Swaps in a minibinder against a Micromonosporaceae dehydrogenase

The surface covered by the binder was a stretch of helices and loops, largely hydrophobic and edged with arginines, on an NAD(P)-dependent dehydrogenase of the short-subunit alcohol dehydrogenase family from Micromonosporaceae. Nothing was measured in a lab: every structure and outcome here is a computed prediction.

Target sequence, possibly one domain of the protein: MRTVVIAGGTRGIGRALADRLTGWNVVALGSADADLSSMKDTRALIGRLPERIDALVLSAGRFSSRRIVTGEGLERTWAIGVVAKYLLADGLRPALERAPRPVILNLCGVGGIRAGRIHWDDPQLTGGYSLLTMTMQGARANDLLGAGFAQRYPGSPVRYVLYNPLFVNSGMHRYFDQPLRSVIGVSAALFGTSPAKAATPLAEVLEEPPSAPLTALRRGRPVPLPDPADAARFYDLMQATQK

Starting binder, 73 residues: MSEEEYRRAIRKAKRALYVLFKELVRQLRYVRENEGDEEKAERLEIQQHGVYMALYDLSAMEGTTVDELISLL

Structure prediction before any mutation:
Amino acid sequence: MRTVVIAGGTRGIGRALADRLTGWNVVALGSADADLSSMKDTRALIGRLPERIDALVLSAGRFSSRRIVTGEGLERTWAIGVVAKYLLADGLRPALERAPRPVILNLCGVGGIRAGRIHWDDPQLTGGYSLLTMTMQGARANDLLGAGFAQRYPGSPVRYVLYNPLFVNSGMHRYFDQPLRSVIGVSAALFGTSPAKAATPLAEVLEEPPSAPLTALRRGRPVPLPDPADAARFYDLMQATQK
Amino acid sequence: MSEEEYRRAIRKAKRALYVLFKELVRQLRYVRENEGDEEKAERLEIQQHGVYMALYDLSAMEGTTVDELISLL
């Protein structure tokens, strides 16, 4: 029986994926299992996970308009959406490599937002935090996590997949006042995909992983791989951050 | 719905969301510069982000980008 670990597997598309994967041993993780904004908690979680896993799904994220700093000095959006994904992929690599067709599925904004960049001298945005700036940086950072993993471990059998499910209708419009609630709700109803429908192509990726070391997909369709320039530099930044 | 009708509907939704995005940018700037109501500013920023992400996703479905929105910030 194949084992999958889903970080962010208790809500949204991660839960929908967990529900879809009949015949797998599903380890669906949520906030009750570990605080992914804490590097210490994330490392402890890794130590409690199975010694062999066939797939790792990285679907956790949390946005905030306020800059919130953790007890370890990390900005929380960055900690959950970037640093934790690095720690899980890098720390679980030995467990993944014991499986016959190991895959990492990273749910992110593949291809980045062109205006997004890494603020190398201030990646945690102490000098100018905004929700949108961190979102754009996070999208670029996740591209570089995939590219960095593939470059750092060129002999690894692990297949890294950057995946953007696009517009998933999760009822988010309910958190807005009118008229925005109506505009978002109508757009989501007309053009969005349910979490259950969005989970189908994710399950297909886990069942038949692409053969390449690094693949980028949007709604199951291949897209150009993100520019890997800085991938090694970024992976060095992650290693330095976690020390 | 025909493919052409679907694409036309996407473009119409994007135009409405674009107008809304510009208004949210204006309102957030006004609140921060003139009112000092941090809770209101936070709510507007969350709304702006949601509209941005909707525009991004709709554009990605068409193979286009929303990079010009950054110039409004």
């Amino acid at each position: 029986m194949r084992t999958v670990v889903i970080a962010g597997g208790t809500r949204g598309i991660g839960r929908a994926l967990a529900d879809r994967l009949t015949g797998w041993n599903v380890v669906a993780l949520g906030s009750a299992d570990a605080d992914l904004s804490s590097m210490k908690d994330t490392r402890a979680l890794i130590g409690r996970l199975p010694e062999r896993i066939d797939a790792l799904v990285l679907s956790a994220g949390r946005f905030s308009s306020r800059r919130i700093v953790t007890g370890e000095g990390l900005e929380r959006t960055w900690a959950i959406g970037v640093v934790a994904k690095y720690l899980l992929a890098d720390g679980l690599r030995p467990a993944l490599e014991r499986a016959p067709r190991p895959v990492i599925l990273n749910l992110c904004g593949v291809g980045g937002i062109r205006a997004g960049r890494i603020h190398w001298d201030d990646p945690q945005l102490t000098g100018g935090y905004s929700l949108l700036t961190m979102t754009m940086q996070g999208a670029r950072a996740n591209d570089l996590l995939g590219a960095g993993f593939a470059q750092r471990y060129p002999g690894s059998p692990v297949r890294y997949v950057l995946y953007n499910p696009l517009f998933v209708n999760s009822g988010m419009h309910r958190y807005f006042d009118q008229p925005l609630r109506s505009v978002i709700g109508v757009s989501a109803a007309l053009f969005g995909t349910s979490p259950a429908k969005a989970a189908t192509p994710l399950a297909e990726v886990l069942e038949e992983p692409p053969s390449a070391p690094l693949t980028a997909l949007r709604r199951g369709r291949p897209v150009p791989l993100p520019d890997p320039a800085d991938a090694a530099r970024f992976y060095d930044l992650m290693q330095a951050t976690q020390k | 719905m025909s493919e052409e009708e679907y694409r036309r509907a996407i473009r119409k939704a994007k135009r409405a969301l674009y107008v809304l995005f510009k208004e949210l940018v204006r309102q957030l700037r006004y609140v921060r510069e003139n009112e000092g109501d941090e809770e209101k500013a936070e709510r507007l920023e969350i709304q702006q982000h949601g509209v941005y992400m909707a525009l991004y996703d709709l554009s990605a479905m068409e193979g286009t980008t929303v990079d010009e929105l950054i110039s409004l910030l």

At the start, the binder's first helix lay against target Phe191 and Leu180. Its second helix ran from target Ser65 and Arg66 past Leu131 and Leu132 to Leu166 and Phe167, and its third met target Arg114, Ala115 and Met136. Each trial made one or more swaps in the reference, meaning the best binder so far, and was compared with it.

Trial 1 made the swap G50I, and predicted engagement of the target intensified. Gly50, in the binder's second helix, had made no steady contact, whereas isoleucine packed against target Met172, Tyr175 and Phe176. Filling that hydrophobic space probably outweighed the losses nearby, where binder His49 gave up target Leu132 and its hydrogen bond to Thr135, and binder Tyr52 left target Ile113. The variant became the reference.

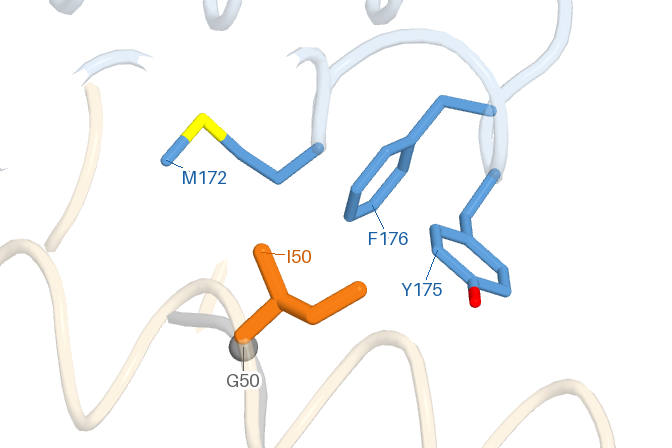
G50I beside target Met172, Tyr175 and Phe176, with the old side chain gray, the new one orange and target residues blue. Dashes in these pictures mark polar contacts in a single prediction; the description keeps to bonds found in a majority of the models.

In trial 2, variant Q47R behaved in the prediction as a binder equivalent to the reference. Like the glutamine, the arginine in the second helix hydrogen-bonded to the backbone of target Tyr175 and leaned on Phe176. It added a salt bridge to target Asp177, but binder Asp57 lost its hydrogen bond to the backbone of target Phe167, and the two changes may have cancelled. Gln47 stayed.

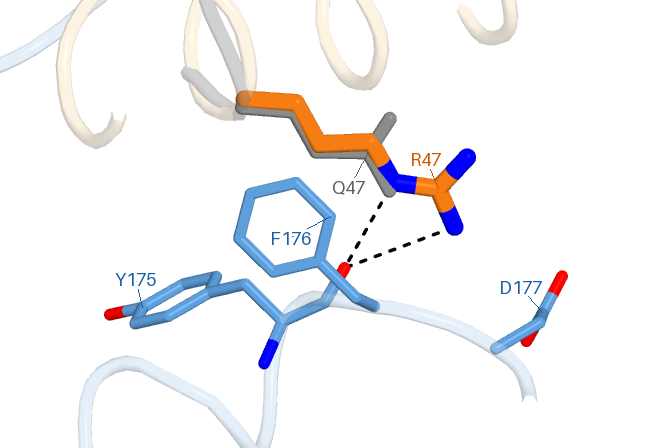
Q47R with target Tyr175, Phe176 and Asp177.

Model output for trial 3, I10T+Y52F, showed improved binding to the target. In the first helix, Ile10 had rested on target Phe191, which the smaller threonine only grazed. In the second, Phe52 kept the tyrosine's contact with target Leu132 and also reached Ile113. A ring without a hydroxyl plausibly suited those aliphatic neighbours, but neither swap was tested alone, so the credit could not be divided. Both were carried forward.

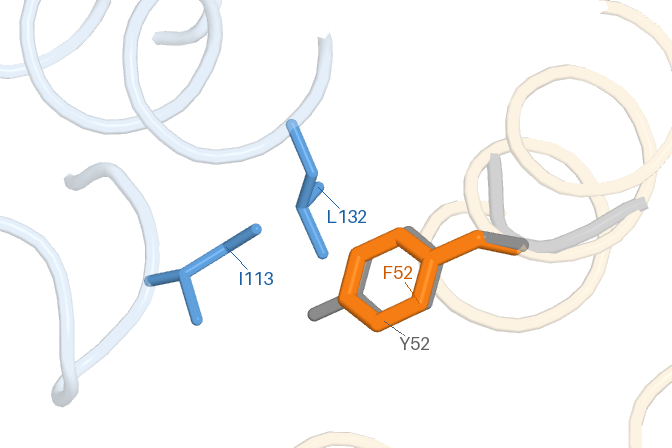
Y52F with target Ile113 and Leu132.

Trial 4 introduced A60Q, and modelled engagement persisted about unchanged. Ala60, in the second helix, had touched target Leu166. Glutamine kept that contact and hydrogen-bonded to target Arg218, while binder Tyr56 lost its own bond to that arginine, which suggested a trade with no net gain. In the first helix, Tyr6 and Ala9 left target Phe191 as Thr10 settled onto it, and Leu20 reached target Ile184. The swap was not kept.

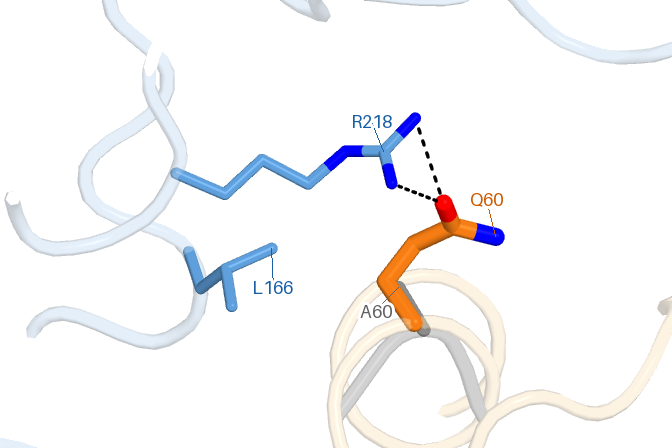
A60Q with target Leu166 and Arg218.

Variant I70E, in trial 5, was predicted to be a compromised binder. Ile70, in the third helix, had packed against target Ala115 and Met136. Glutamate lay along target Ile113, Arg114 and Ala115 and hydrogen-bonded to the backbone of the last two, but left Met136. Those bonds apparently did not repay the cost of putting a charge where a hydrophobic side chain had been. The reference kept Ile70.

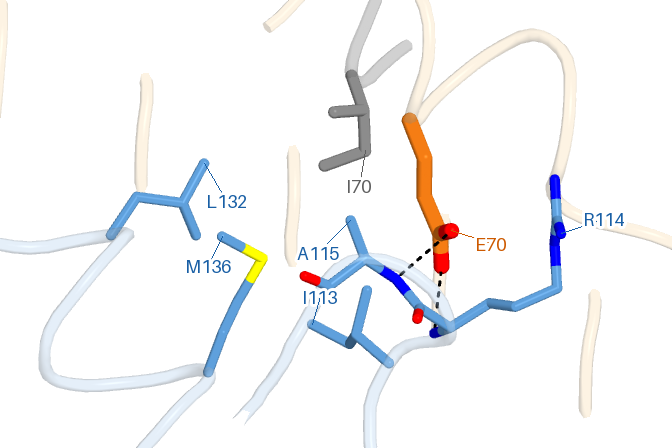
I70E with target Ile113, Arg114, Ala115, Leu132 and Met136.

For L58V in trial 6, the model indicated improved binding. Valine sat in the second helix against target Phe167 and Phe191, just as leucine had. The differences appeared in the binder's first helix: Tyr6 and Ala9 moved off target Phe191, Tyr6 hydrogen-bonded to the backbone of target Leu190, Ala9 packed against that leucine, and Thr10 gained contact with Phe191. The shorter side chain may have let that helix seat better. This variant became the reference.

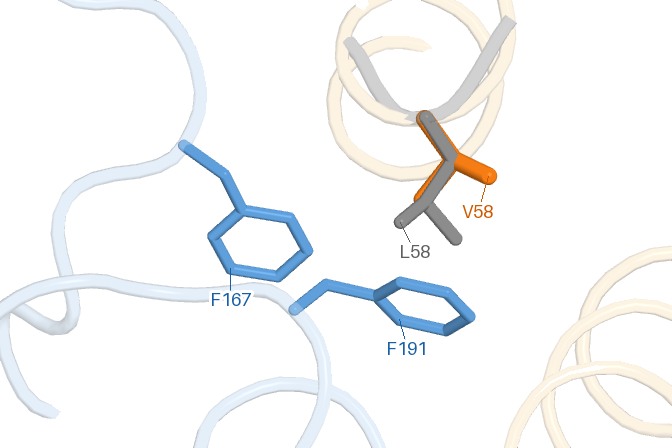
L58V with target Phe167 and Phe191.

With V66S in trial 7, predicted engagement waned. Val66, in the loop before the binder's third helix, had only brushed target Ile113, and serine made no steady contact. The losses spread to the second helix, where Phe52 left target Ile113, Tyr56 lost its hydrogen bond to target Arg218, and Ala60 left target Leu166. The valine may therefore have been bracing this part of the binder, and it was retained.

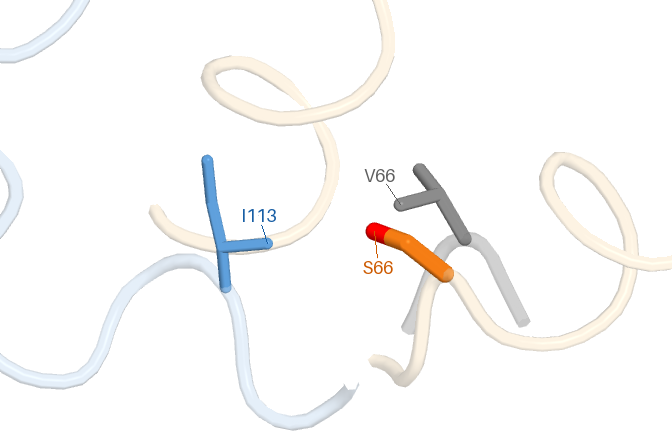
V66S with target Ile113.

In trial 8, variant D67Y behaved as a compromised binder in the model. Asp67, in the third helix, had formed a salt bridge with target Arg114. Tyrosine lay against the arginine but offered no negative charge, and packing seemed a poor substitute for the ion pair. The swap was dropped.

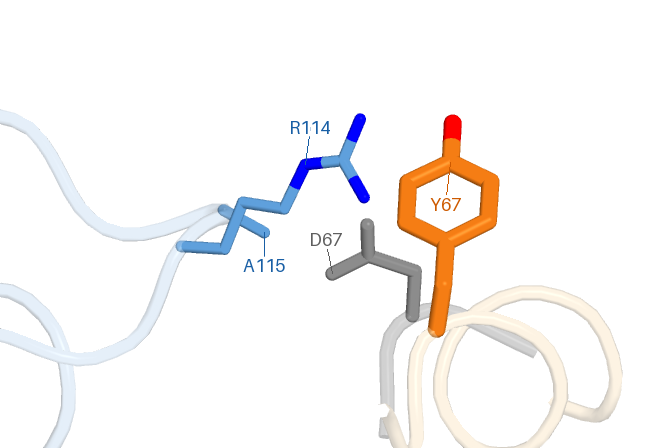
D67Y with target Arg114 and Ala115.

The prediction for trial 9, E42A, was essentially unaltered binding. Glu42, in the second helix, had packed against target Ser65 and Arg66 and formed a salt bridge with the latter. Alanine kept only a faint contact with Ser65. This ion pair appeared to contribute little, perhaps because water competed for it at the rim of the interface. The reference was unchanged.

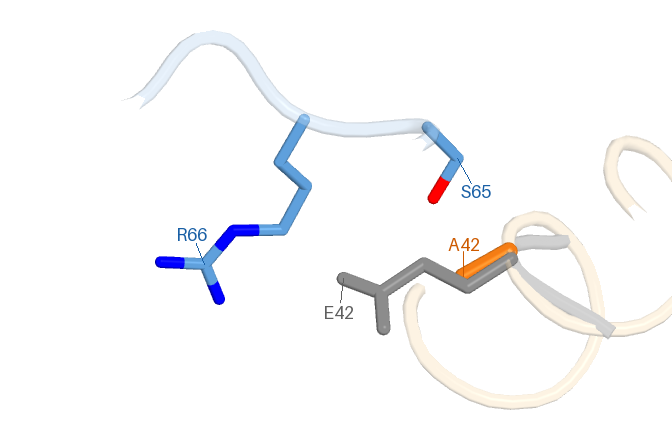
E42A with target Ser65 and Arg66.

Trial 10 repeated A60Q, now alongside Val58, and computed engagement again held about steady. Glutamine kept the alanine's contact with target Leu166 and once more hydrogen-bonded to target Arg218 as binder Tyr56 let go of it. Binder Val58 also lost contact with target Phe167. The repeat supported the idea that the new bond merely replaced an existing one, and Ala60 stayed.

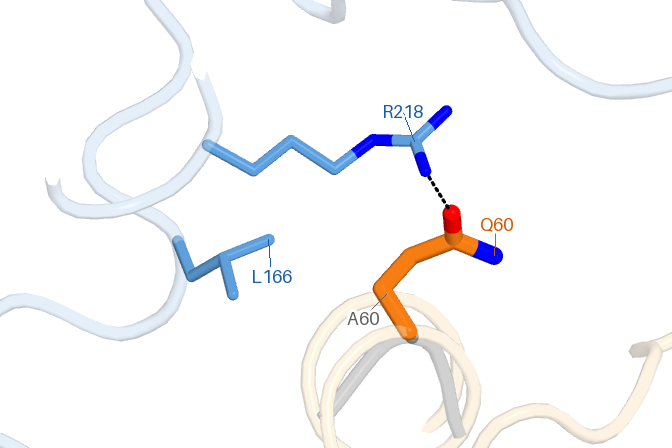
A60Q with target Leu166 and Arg218.

Variant V66S+I70E, in trial 11, came out as a weaker predicted binder. Ser66 grazed target Ile113 as valine had, and Glu70 touched target Ala115 as isoleucine had. Elsewhere, binder Phe52 left target Ile113 and binder Tyr56 lost its hydrogen bonds to target Arg218 and the Gly112 backbone, although binder Met61 gained target Leu166. Each swap had also fared worse alone, consistent with a need for hydrophobic side chains at both positions. Neither was kept.

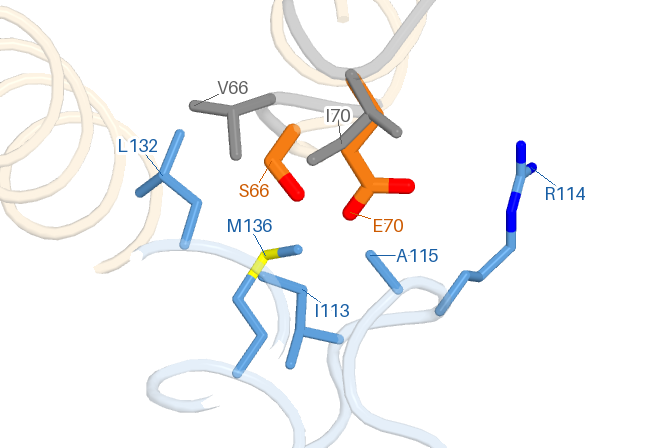
V66S+I70E with target Ile113, Arg114, Ala115, Leu132 and Met136.

Model output for T10D in trial 12 showed severely impaired binding. Thr10 had rested on target Phe191, but aspartate formed a salt bridge with target Arg219 instead, and the binder shifted position. Binder Ile46 and Ile50 left target Tyr175, and Ile50 also left Phe176, while binder His49 and Met53 gained contacts with target Thr135. A charge beside the Phe191 ring probably drew the binder out of its hydrophobic fit. Thr10 was retained.

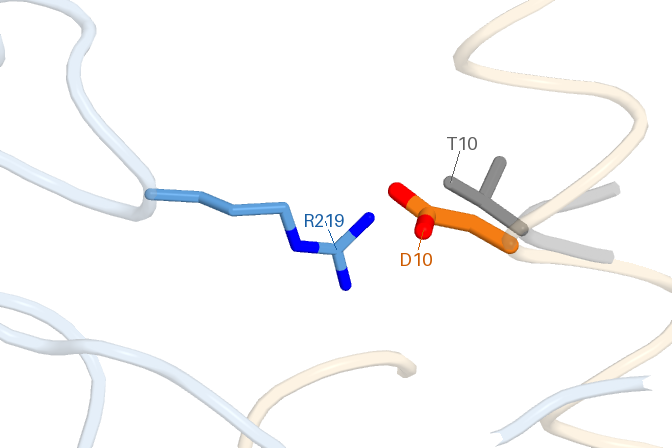
T10D with target Arg219, the old binder laid onto the new pose.

In trial 13, L20N left predicted engagement about where it was. Leu20, in the first helix, had packed against target Leu180 and Ile184, and asparagine kept only Leu180. Binder Ala16 gained contact with target Val183 and binder Leu24 with target Leu180, which may have made up the difference. The reference kept its leucine.

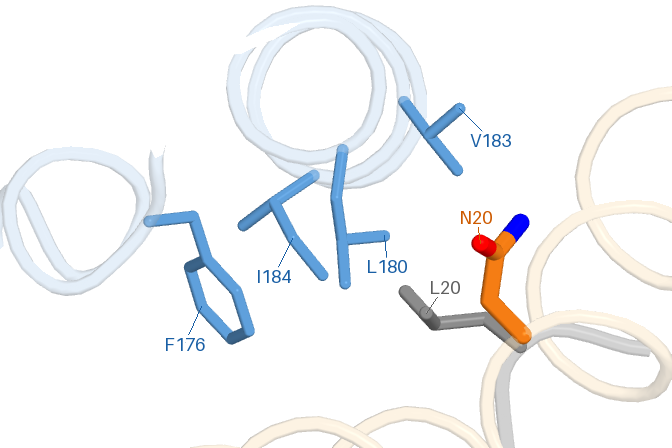
L20N with target Phe176, Leu180, Val183 and Ile184.

Variant D67N, in trial 14, was modelled as a compromised binder. Asparagine, close to aspartate in size but neutral, lost the salt bridge and made only glancing contact with target Arg114. Together with D67Y, this pointed to the negative charge as the useful feature at binder position 67. Asp67 stayed.

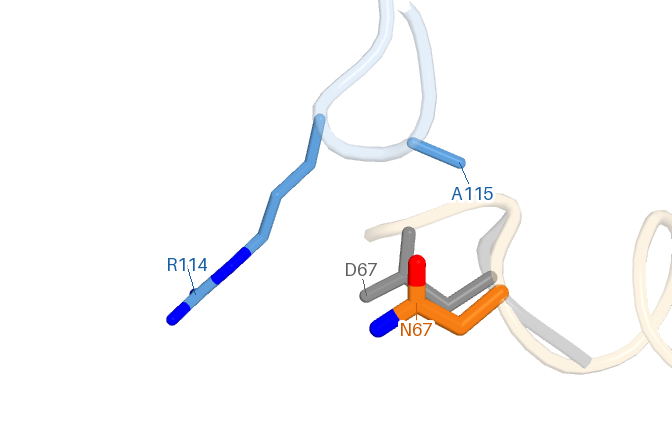
D67N with target Arg114 and Ala115.

For E38A in trial 15, the model indicated roughly unaltered binding. Glu38, early in the second helix, had scarcely reached target Arg66, and alanine made no steady contact. There seemed to have been little to lose, and the reference stood.

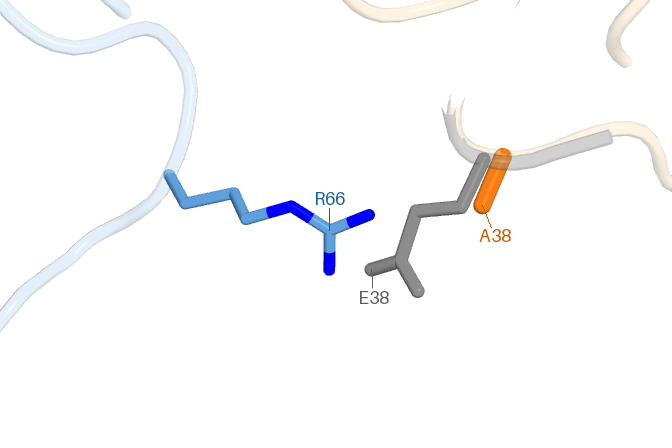
E38A with target Arg66.

With L17I+E42D in trial 16, computed engagement waned. Ile17, in the first helix, lay against target Ser187 as leucine had. Asp42 preserved the glutamate's packing on target Ser65 and Arg66 and its salt bridge, and added a hydrogen bond to Ser65. The contacts did not explain the decline, and it could not be assigned to either swap. Both were dropped.

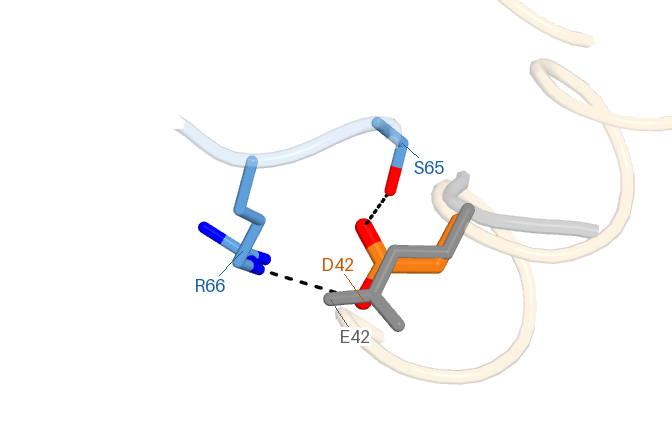
E42D with target Ser65 and Arg66.

In trial 17, variant A16F+E45F behaved as a severely compromised binder in the prediction. Ala16, in the first helix, had only skimmed target Val183, whereas phenylalanine pressed against target Ser187, Ala188 and Phe191. In the second helix, Phe45 still touched target Ser65 and Leu131 but lacked the glutamate's hydrogen bond to the Leu131 backbone. The binder moved, gaining contacts through Leu24, Glu42 and Gln47, while its Tyr6 and Ala9 lost target Leu190 and its Thr10 lost target Phe191. Added bulk, the missing bond or both could have been responsible. Neither swap was kept.

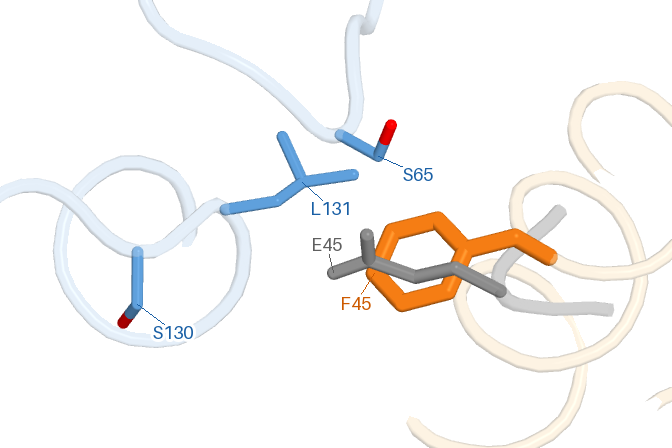
E45F with target Ser65, Ser130 and Leu131.

The best design overall was the reference from trial 6, carrying I10T+G50I+Y52F+L58V. Its predicted binding was far better than that of the starting binder, and its interface was modelled with confidence.

Final binder: MSEEEYRRATRKAKRALYVLFKELVRQLRYVRENEGDEEKAERLEIQQHIVFMALYDVSAMEGTTVDELISLL

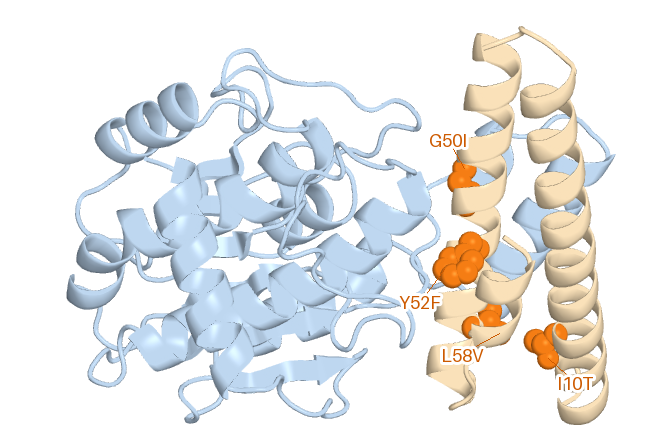
The final complex, with the target pale blue, the binder pale orange and side chains that differ from the start as orange spheres.

Against this target, the predictions favored well-fitted hydrophobic packing. They favored isoleucine over glycine at binder position 50, facing target Met172, Tyr175 and Phe176, and valine over leucine at 58, facing target Phe167 and Phe191. Phe52 against target Ile113 and Leu132 and an uncharged Thr10 against target Phe191 were favored as a pair. Binder positions 66 and 70 did best with their hydrophobic valine and isoleucine.

Among polar contacts, the clearest predicted preference was for a negative charge at binder position 67, opposite target Arg114. The best design also had hydrogen bonds from Tyr6, Glu45, Gln47, Tyr56 and Asp57 to the target's backbone, though their individual worth was not isolated. Binder positions 20, 38, 42, 47 and 60 each tolerated a single swap without benefit. The predictions argued against acidic residues at 10 and 70, serine at 66, neutral residues at 67, and the combinations L17I+E42D and A16F+E45F. None of the swaps that formed a new salt bridge improved predicted binding.